Mutating a minibinder against a putative nickel-responsive regulator

The target is a bacterial putative nickel-responsive regulator.

Target sequence: MSDLVRLSLSIERPLYEQLERLAAHGEFANRSEFVRGMIRDRLVHEAWQGDGEALATITLVYDHHQSQLTERLVELQHSHHSAVLAATHVHLDEHLCAEMIMVRGAPGEIRHLADHMRQQKGVHHLALSMTHSRPLDPASARSGRRSRAVRHRKHRH

Starting binder sequence: EIRISQRVYFEGDYIYLEAILERIDEDGNKYRLEVTLRHKKGTNDFRLTKREYDKDGNLVDYEVQEIRVR

Predicted complex (target, then binder):
Amino acid sequence: MSDLVRLSLSIERPLYEQLERLAAHGEFANRSEFVRGMIRDRLVHEAWQGDGEALATITLVYDHHQSQLTERLVELQHSHHSAVLAATHVHLDEHLCAEMIMVRGAPGEIRHLADHMRQQKGVHHLALSMTHSRPLDPASARSGRRSRAVRHRKHRH
Amino acid sequence: EIRISQRVYFEGDYIYLEAILERIDEDGNKYRLEVTLRHKKGTNDFRLTKREYDKDGNLVDYEVQEIRVR
Repeated sequence: MSDLVRLSLSIERPLYEQLERLAAHGEFANRSEFVRGMIRDRLVHEAWQGDGEALATITLVYDHHQSQLTERLVELQHSHHSAVLAATHVHLDEHLCAEMIMVRGAPGEIRHLADHMRQQKGVHHLALSMTHSRPLDPASARSGRRSRAVRHRKHRH
Repeated sequence: EIRISQRVYFEGDYIYLEAILERIDEDGNKYRLEVTLRHKKGTNDFRLTKREYDKDGNLVDYEVQEIRVR
């Protein structure tokens, strides 16, 4: 049986209104569950920030005719402390390739690697998808806009 | 322990690049990250979908990015 603790918070009205909006669109049953979700997400995030490891994919679309780009991308992967676990590559057309690189490492190191790869000439787009959690947000999925997910990963033992 | 599953497949006018990453902790609990890149042939359009699941199989994170290059 879990003990529940009641908490009173004072927050500015404009921020409170955003909390209500997010809780309603975040598919939470109520305001308390939304807040508990945010706390769990922060704890997961902190577990991965310290000595912990995150799992991630780095997904890029690039011009495979760009000279030396493939070599530079491989060199960046080797020069960072993040461990590349696997990669999947597909040739999309005469000029474009897509590649998904699976990595593990400290979140800051993974972000640093992704940023360096993004800066390489010939990389048209790079997206970093790293472990985090929060409840589903269907509105963002339909809009064609990027959504920001709050991480919710727990239960390491 | 980390497990990886990856594939490329085609359906209609779409190309899919898919990765599934699982972390298995010391108690045997599985935490899964699924990422899919979808490309419509003949376009500059891509869709990146992220799904993250907790140890009980609940979807705890879902993100979609619509991407247009050039």

All structures and binding effects described here are computed, and none has been measured.

1. With E26S+N29D+E52F, the modelled interface improves. Binder E52, on strand 4, lies against target T131, H132 and S133 and hydrogen-bonds to the H132 backbone. In a shifted pose, F52 instead meets target V44, W48 and T131, a largely nonpolar patch that plausibly suits an aromatic ring. Binder Y31 also reaches target W48 and binder I4 reaches target M102, while binder R23 loses its salt bridge to target E53. Binder positions 26 and 29 make no lasting contact, so E52F is the likeliest contributor, though it is not isolated. This design becomes the baseline.

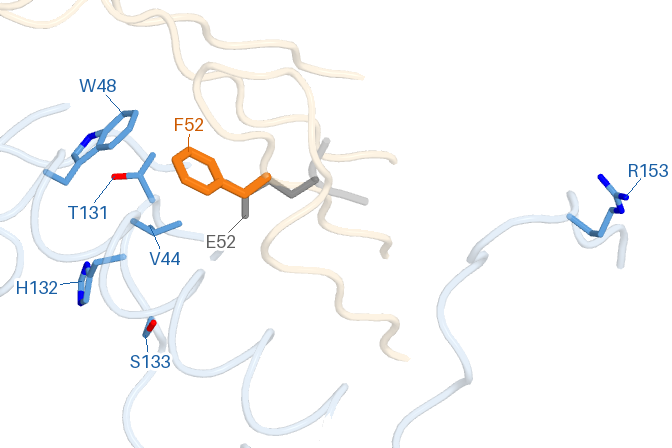
E52F near target V44, W48, T131 and H132, with the old side chain gray, the new one orange and target residues blue. These views use one predicted model apiece and draw its polar contacts as dashes; only those that persist from model to model count as bonds in the text.

2. I15L+R47K makes the modelled interface deteriorate sharply, and the binder can no longer be placed reliably. In the baseline, binder I15 only grazes target V90 and L92, and binder R47 rests against target H157. These modest contacts do not explain so large a loss from such conservative mutations. The baseline stays.

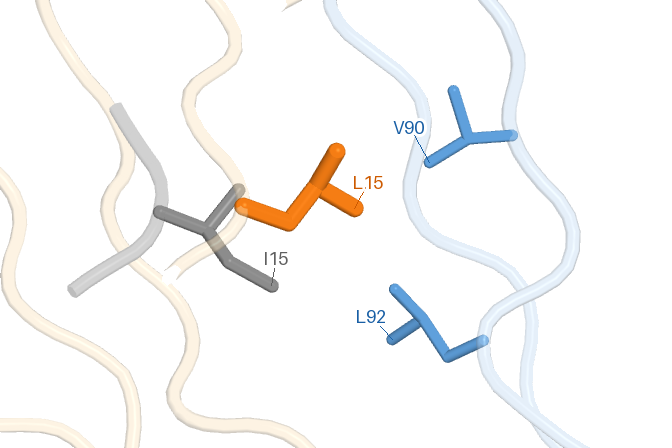
I15L beside target V90 and L92.

3. Under V8L+L59Y the modelled interface deteriorates, leaving the pose uncertain. Binder V8, on strand 1, sits against target V90, whereas binder L59 is a loop residue without a regular partner. The longer leucine may fit poorly against V90, but the tyrosine could also contribute. Neither mutation is kept.

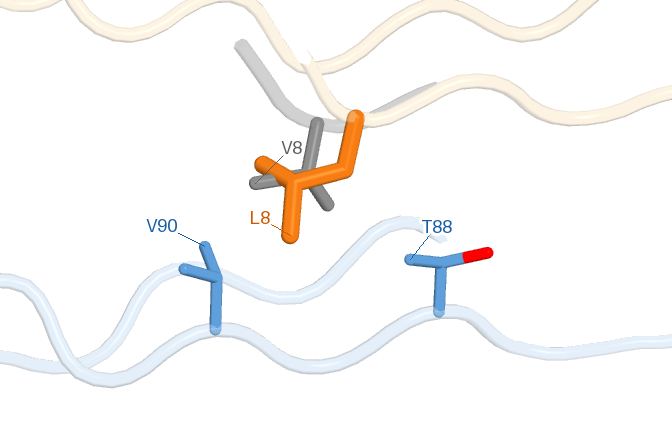
V8L with target T88 and V90.

4. L21T+F46Y+V69F brings a large deterioration of the modelled interface, with no dependable pose. All three binder positions have nonpolar partners on the target: L21 touches L55 and M102, F46 touches V61 and L92, and V69 touches V61 along with H124. Threonine shortens one side chain, tyrosine adds a hydroxyl to another, and phenylalanine enlarges the third. Any of these could disturb the fit, and the baseline is unchanged.

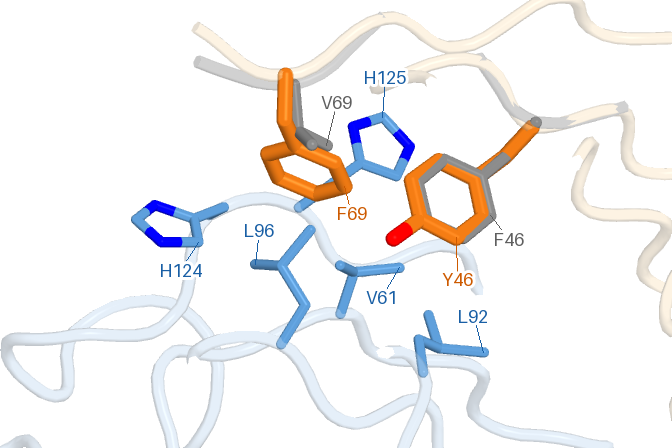
V69F and F46Y, laid onto the baseline pose, near target V61, L92, L96 and H124.

5. The modelled interface deteriorates badly with F46L+L48Q, and the binder's position becomes unclear. Both mutations are on binder strand 4, where F46 covers target V61 and L92 and L48 meets target T59. Leucine offers less surface than the ring it replaces, and glutamine is polar and flexible. Together with design 4, this hints that position 46 prefers phenylalanine, although neither design tests it alone. The pair is dropped.

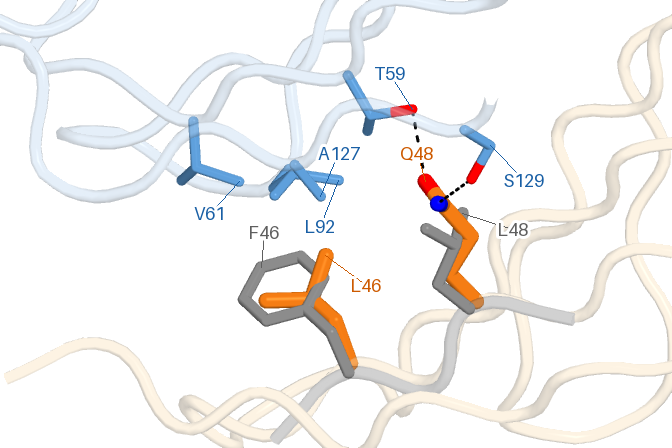
L48Q and F46L with target T59, V61 and L92.

6. I15L+F52K also causes a steep deterioration in the modelled interface, with no trustworthy placement. Lysine removes the binder ring that lies against target V44, W48 and T131 and brings a charge to that patch. However, binder I15L, at the fringe of target V90 and L92, also appears in design 2, so it may share the blame. The baseline holds.

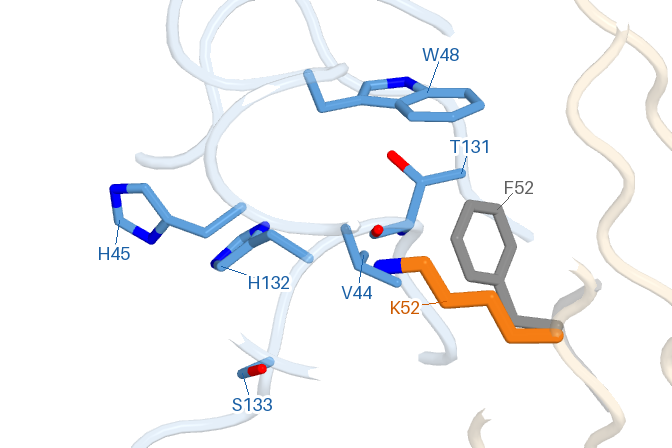
F52K, laid onto the baseline pose, near target V44, W48 and T131.

7. For R38V+L48K, the modelled interface deteriorates greatly and no clear pose emerges. Binder R38 has no persistent target contact, while binder L48 lies on target T59. A lysine there may be costly, because partly burying a charge usually requires an opposite charge nearby. Both mutations are discarded.

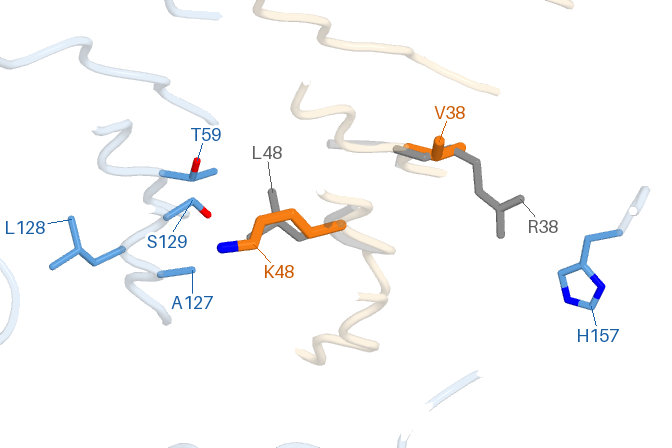
L48K and R38V, laid onto the baseline pose, with target T59, A127 and S129.

8. A19L+Y62V leaves the modelled interface severely deteriorated and the pose unresolved. Binder A19, on strand 2, faces target M100 and M102 with only a methyl group, and leucine may need more room than these methionines allow. Binder Y62 has no stable contact with the target, though replacing it could affect the binder's own fold. The baseline is retained.

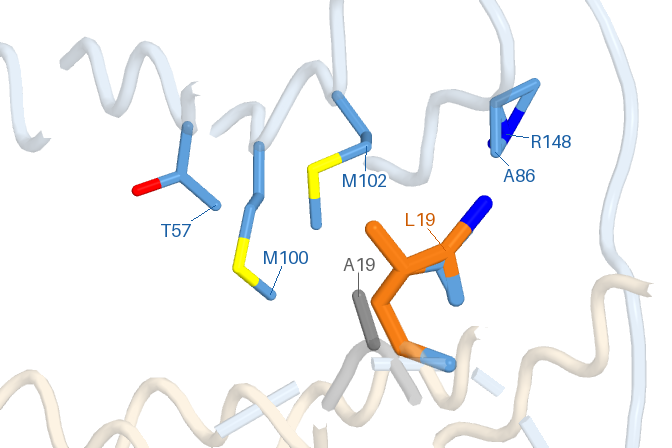
A19L beside target M100 and M102.

9. With A19V+Y62F, the modelled interface again deteriorates heavily, without a reliable pose. Valine is a smaller addition against target M100 and M102, and phenylalanine preserves the ring at binder position 62. That even this milder pair fares so poorly suggests little spare room at binder position 19, but both designs also remove the Y62 hydroxyl. Neither mutation goes forward.

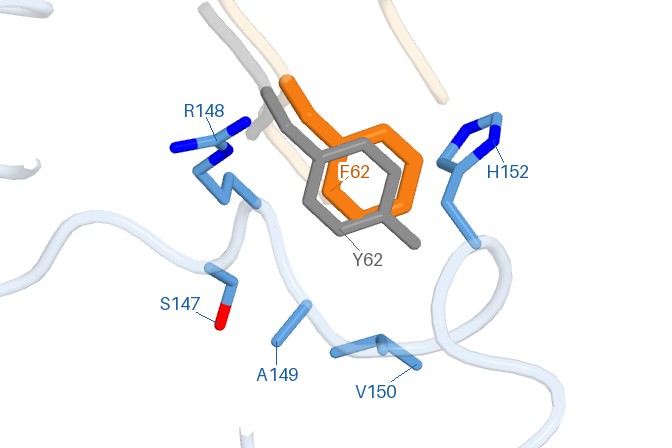
Y62F with target S147, R148, A149, V150 and H152.

10. R23W+L48H improves the modelled interface greatly. In the baseline, binder R23 lies against target W48 and forms a salt bridge with target D51. As the pose shifts, W23 settles on target L55 and T131, offering a broad nonpolar face. Binder H48 keeps leucine's contact with target T59, adds a hydrogen bond to it and reaches target A127. Since glutamine and lysine appear here only in poorer designs, any benefit probably depends on histidine's compact shape as well as its polarity. Some strand 2 contacts lapse: binder L17 with target E99, binder A19 with target M100, and binder L21 with target L55. The gain cannot be divided between the mutations, and both enter the baseline.

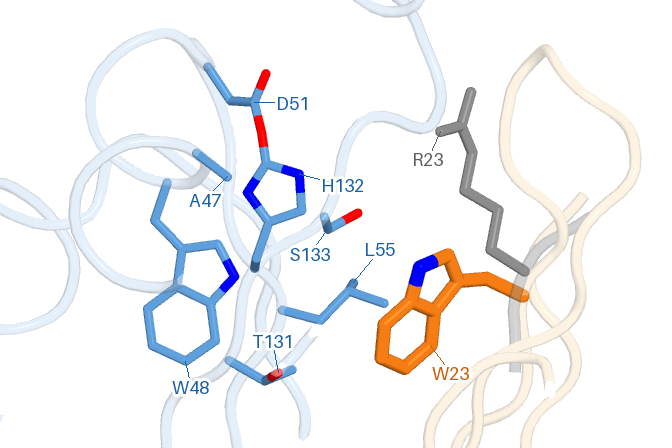
R23W among target W48, D51, L55 and T131.

11. K50W+V69R makes the modelled interface deteriorate drastically, and the binder finds no convincing placement. Binder K50 rests on target S129 and hydrogen-bonds to the backbone of target M130, a bond that tryptophan is unlikely to reproduce. Binder V69 sits among target V61, L96 and H124, where a long, charged arginine seems a poor match. The baseline stays.

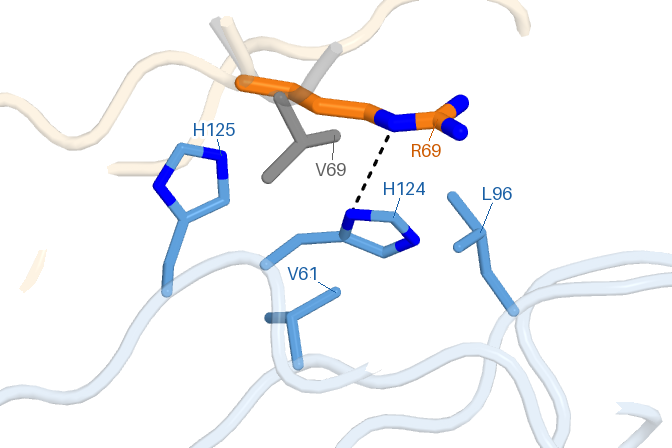
V69R near target V61, L96 and H124.

12. A large deterioration of the modelled interface follows L17M+E66Q, leaving the pose in doubt. Binder L17 fits against V90, A98 and M100 on the target's strands, while binder E66 has no regular partner. Methionine is also hydrophobic, so if it is responsible, the cause is probably its unbranched, more flexible shape. The pair is not kept.

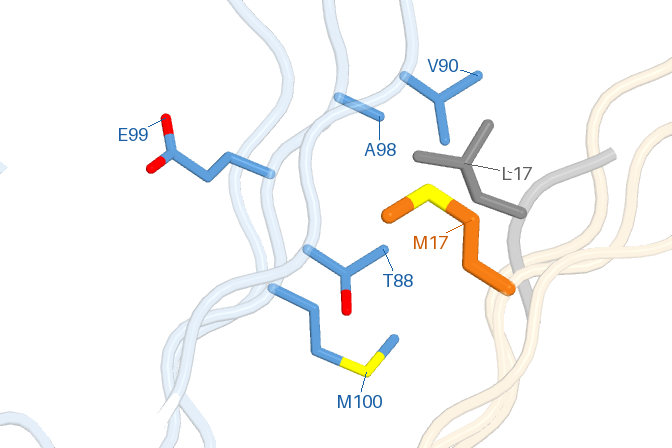
L17M with target V90, A98 and M100.

13. With A19R+V69L, the modelled interface deteriorates markedly. Binder A19 only brushes target M100 and M102, whereas R19 lies along M100 and hydrogen-bonds to its backbone and to target T88. Binder L69 keeps valine's partners, target V61, L96 and H124. But the pose shifts and strand 1 pays: binder I4 loses target L85, and binder Q6, while gaining contact with target T88, loses target M102 and its hydrogen bond to the target A87 backbone. As in designs 8 and 9, a larger residue at position 19 may crowd the interface. New hydrogen bonds need not compensate for displaced neighbours. The baseline stands.

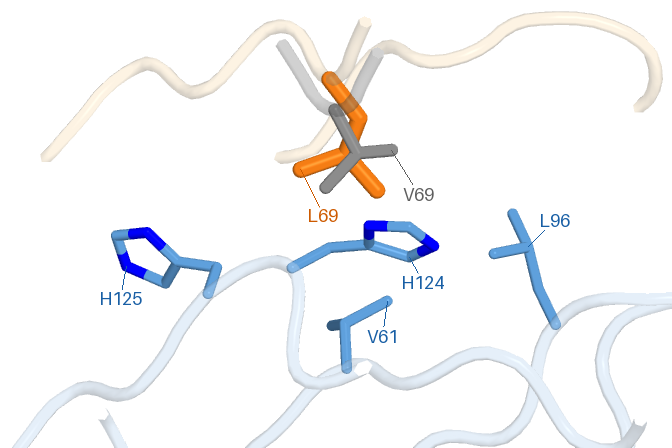
V69L with target V61, L96 and H124, the old binder laid onto the new pose.

14. V35A+D56Y produces a major deterioration in the modelled interface, and the binder's location is uncertain. Binder V35, on strand 3, contacts target T57 and M100. Alanine could leave a gap there and is also less suited to a strand. Binder D56 lies in a loop with no lasting target contact, so the contacts say little about its role. Both mutations are dropped.

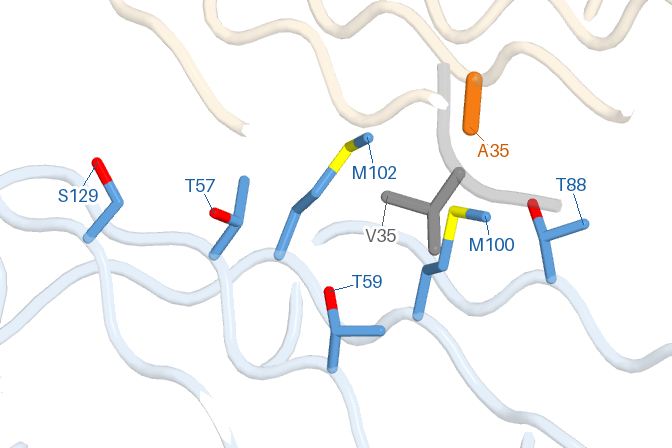
V35A beside target T57 and M100.

15. The modelled interface improves with E18Q+H39R. Binder H39, on strand 3, simply rests against target L92. Arginine keeps that contact, hydrogen-bonds to the L92 backbone and forms a salt bridge with target D93. Its length and positive charge appear well matched to this loop, where a hydrophobic residue adjoins an acidic one. Binder position 18 only skims target M100 before and after, and binder V69 loses contact with target V61. H39R is the more plausible source of the gain, though it is not tested alone. Both mutations join the baseline.

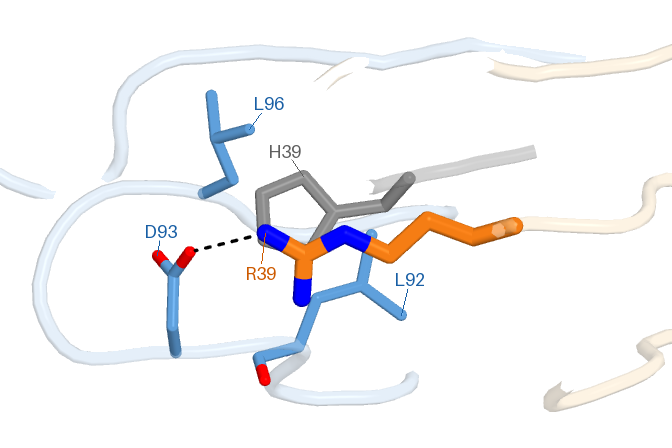
H39R with target L92, D93 and L96.

16. I4M+V8F+H48V causes the modelled interface to deteriorate sharply, with no credible pose. Binder I4 nestles against target L85, A86 and M102, and binder V8 against target V90. Both replacements lose the branching near the backbone that favors strands, and phenylalanine, like leucine in design 3, adds bulk at position 8. Valine at binder position 48 cannot make histidine's hydrogen bond to target T59. The causes cannot be separated, and the baseline is unchanged.

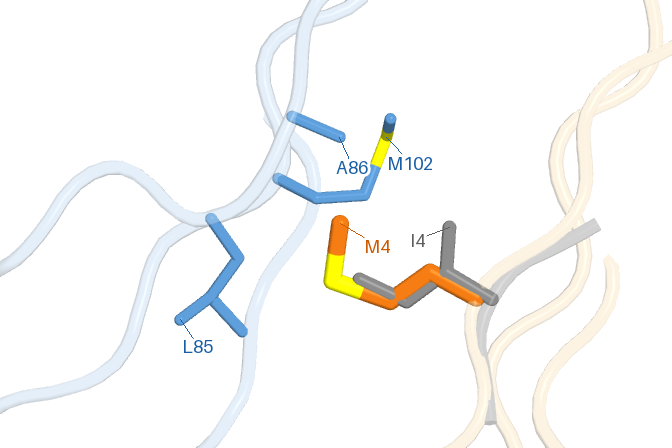
I4M, laid onto the baseline pose, near target L85, A86 and M102.

17. Under I4V+L17Y+E63N, the modelled interface deteriorates severely and the pose is poorly defined. Valine shortens binder I4's reach toward target L85, A86 and M102. Tyrosine puts a large ring and a hydroxyl where binder L17 meets target V90, A98 and M100. Binder E63 has no persistent partner. Alongside designs 12 and 16, this suggests that shape matters at positions 4 and 17, beyond hydrophobicity alone. None of these mutations is kept.

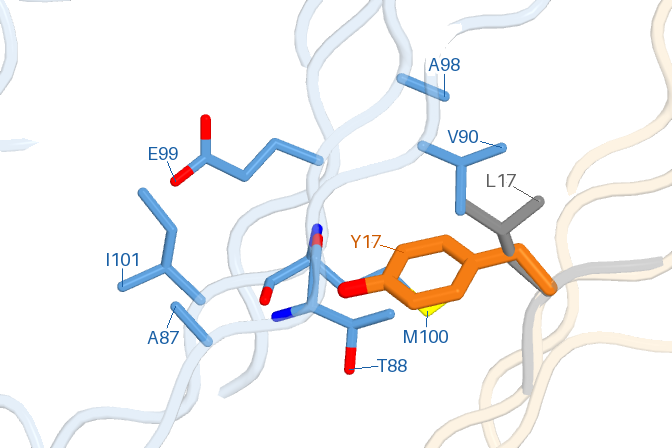
L17Y, laid onto the baseline pose, with target V90, A98 and M100.

18. I2V+Q6V leaves the modelled interface essentially unchanged. Binder V2 keeps isoleucine's contacts with target L55 and L85 but loses target R104. Binder V6 rests on target T88, giving up glutamine's hydrogen bonds to T88 and the target A87 backbone, as well as its contact with target M102. Those interactions may be dispensable, or valine's preference for strands may offset their loss. With no clear gain, the baseline stays.

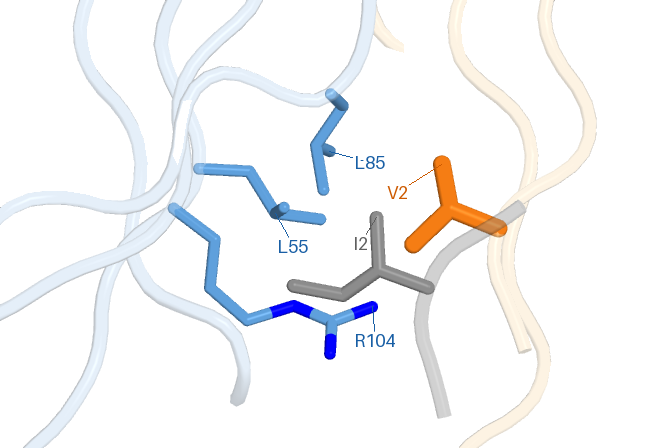
I2V beside target L55, L85 and R104.

19. With I4M+V35S, the modelled interface deteriorates greatly, and no reliable placement is found. Methionine again reshapes the binder's contact with target L85, A86 and M102, while serine puts a small polar group where binder V35 meets target T57 and M100. Both positions are also mutated in earlier designs that fare poorly, so either could be responsible. The pair is discarded.

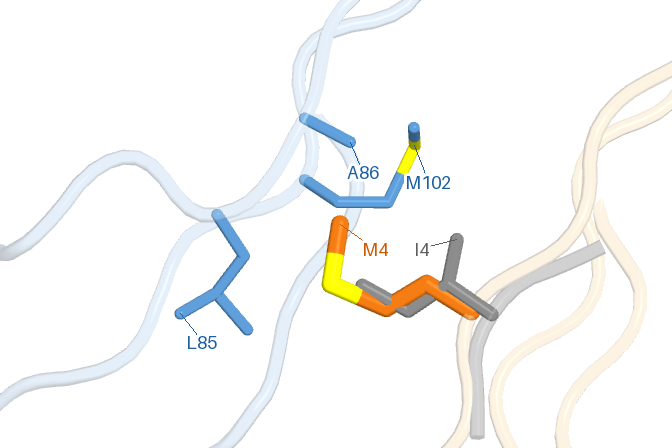
I4M, laid onto the baseline pose, with target L85, A86 and M102.

The best design overall is design 15, which carries E18Q+R23W+E26S+N29D+H39R+L48H+E52F. Its modelled interface is greatly improved over the start and is predicted with confidence.

Final binder sequence: EIRISQRVYFEGDYIYLQAILEWIDSDGDKYRLEVTLRRKKGTNDFRHTKRFYDKDGNLVDYEVQEIRVR

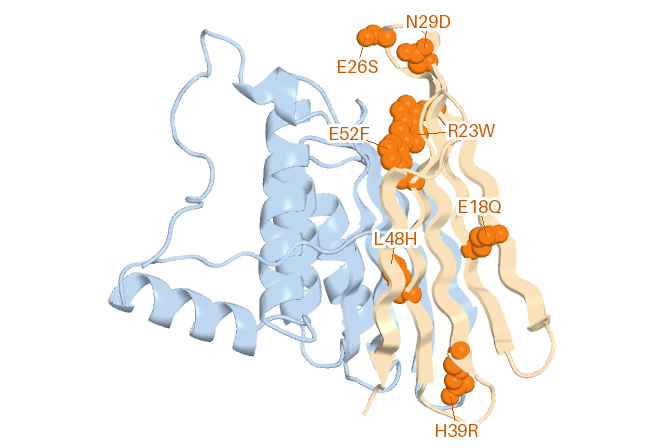
The whole final complex, with the target pale blue, the binder pale orange and side chains that differ from the start as orange spheres.

The predictions favor a binder whose strands lay closely fitted nonpolar side chains across the target's strands. Binder I4 covers target L85, A86 and M102; binder V8 and L17 meet target V90; binder A19 and L21 face target M102; binder V35 meets target T57 and M100; and binder F46 covers target V61, L92 and L96. Position 19 appears to need a small residue, and the others are best left in their present shapes.

Around this core, the predictions favor aromatic rings at binder W23, against target L55 and T131, and at binder F52, which ends up against target H132. Polar groups do best with a well-placed partner: binder H48 with target T59, binder K50 with the target M130 backbone, and binder R39 with target L92 and D93. Binder positions 2 and 6 tolerate valine together.

The changes to avoid are extra bulk at binder positions 8, 19 and 69, smaller residues at 21 and 35, lysine at 48 or 52, and seemingly conservative swaps at 4, 15, 17 and 46. Because every design combines mutations, these position-by-position preferences remain inferences from computed results.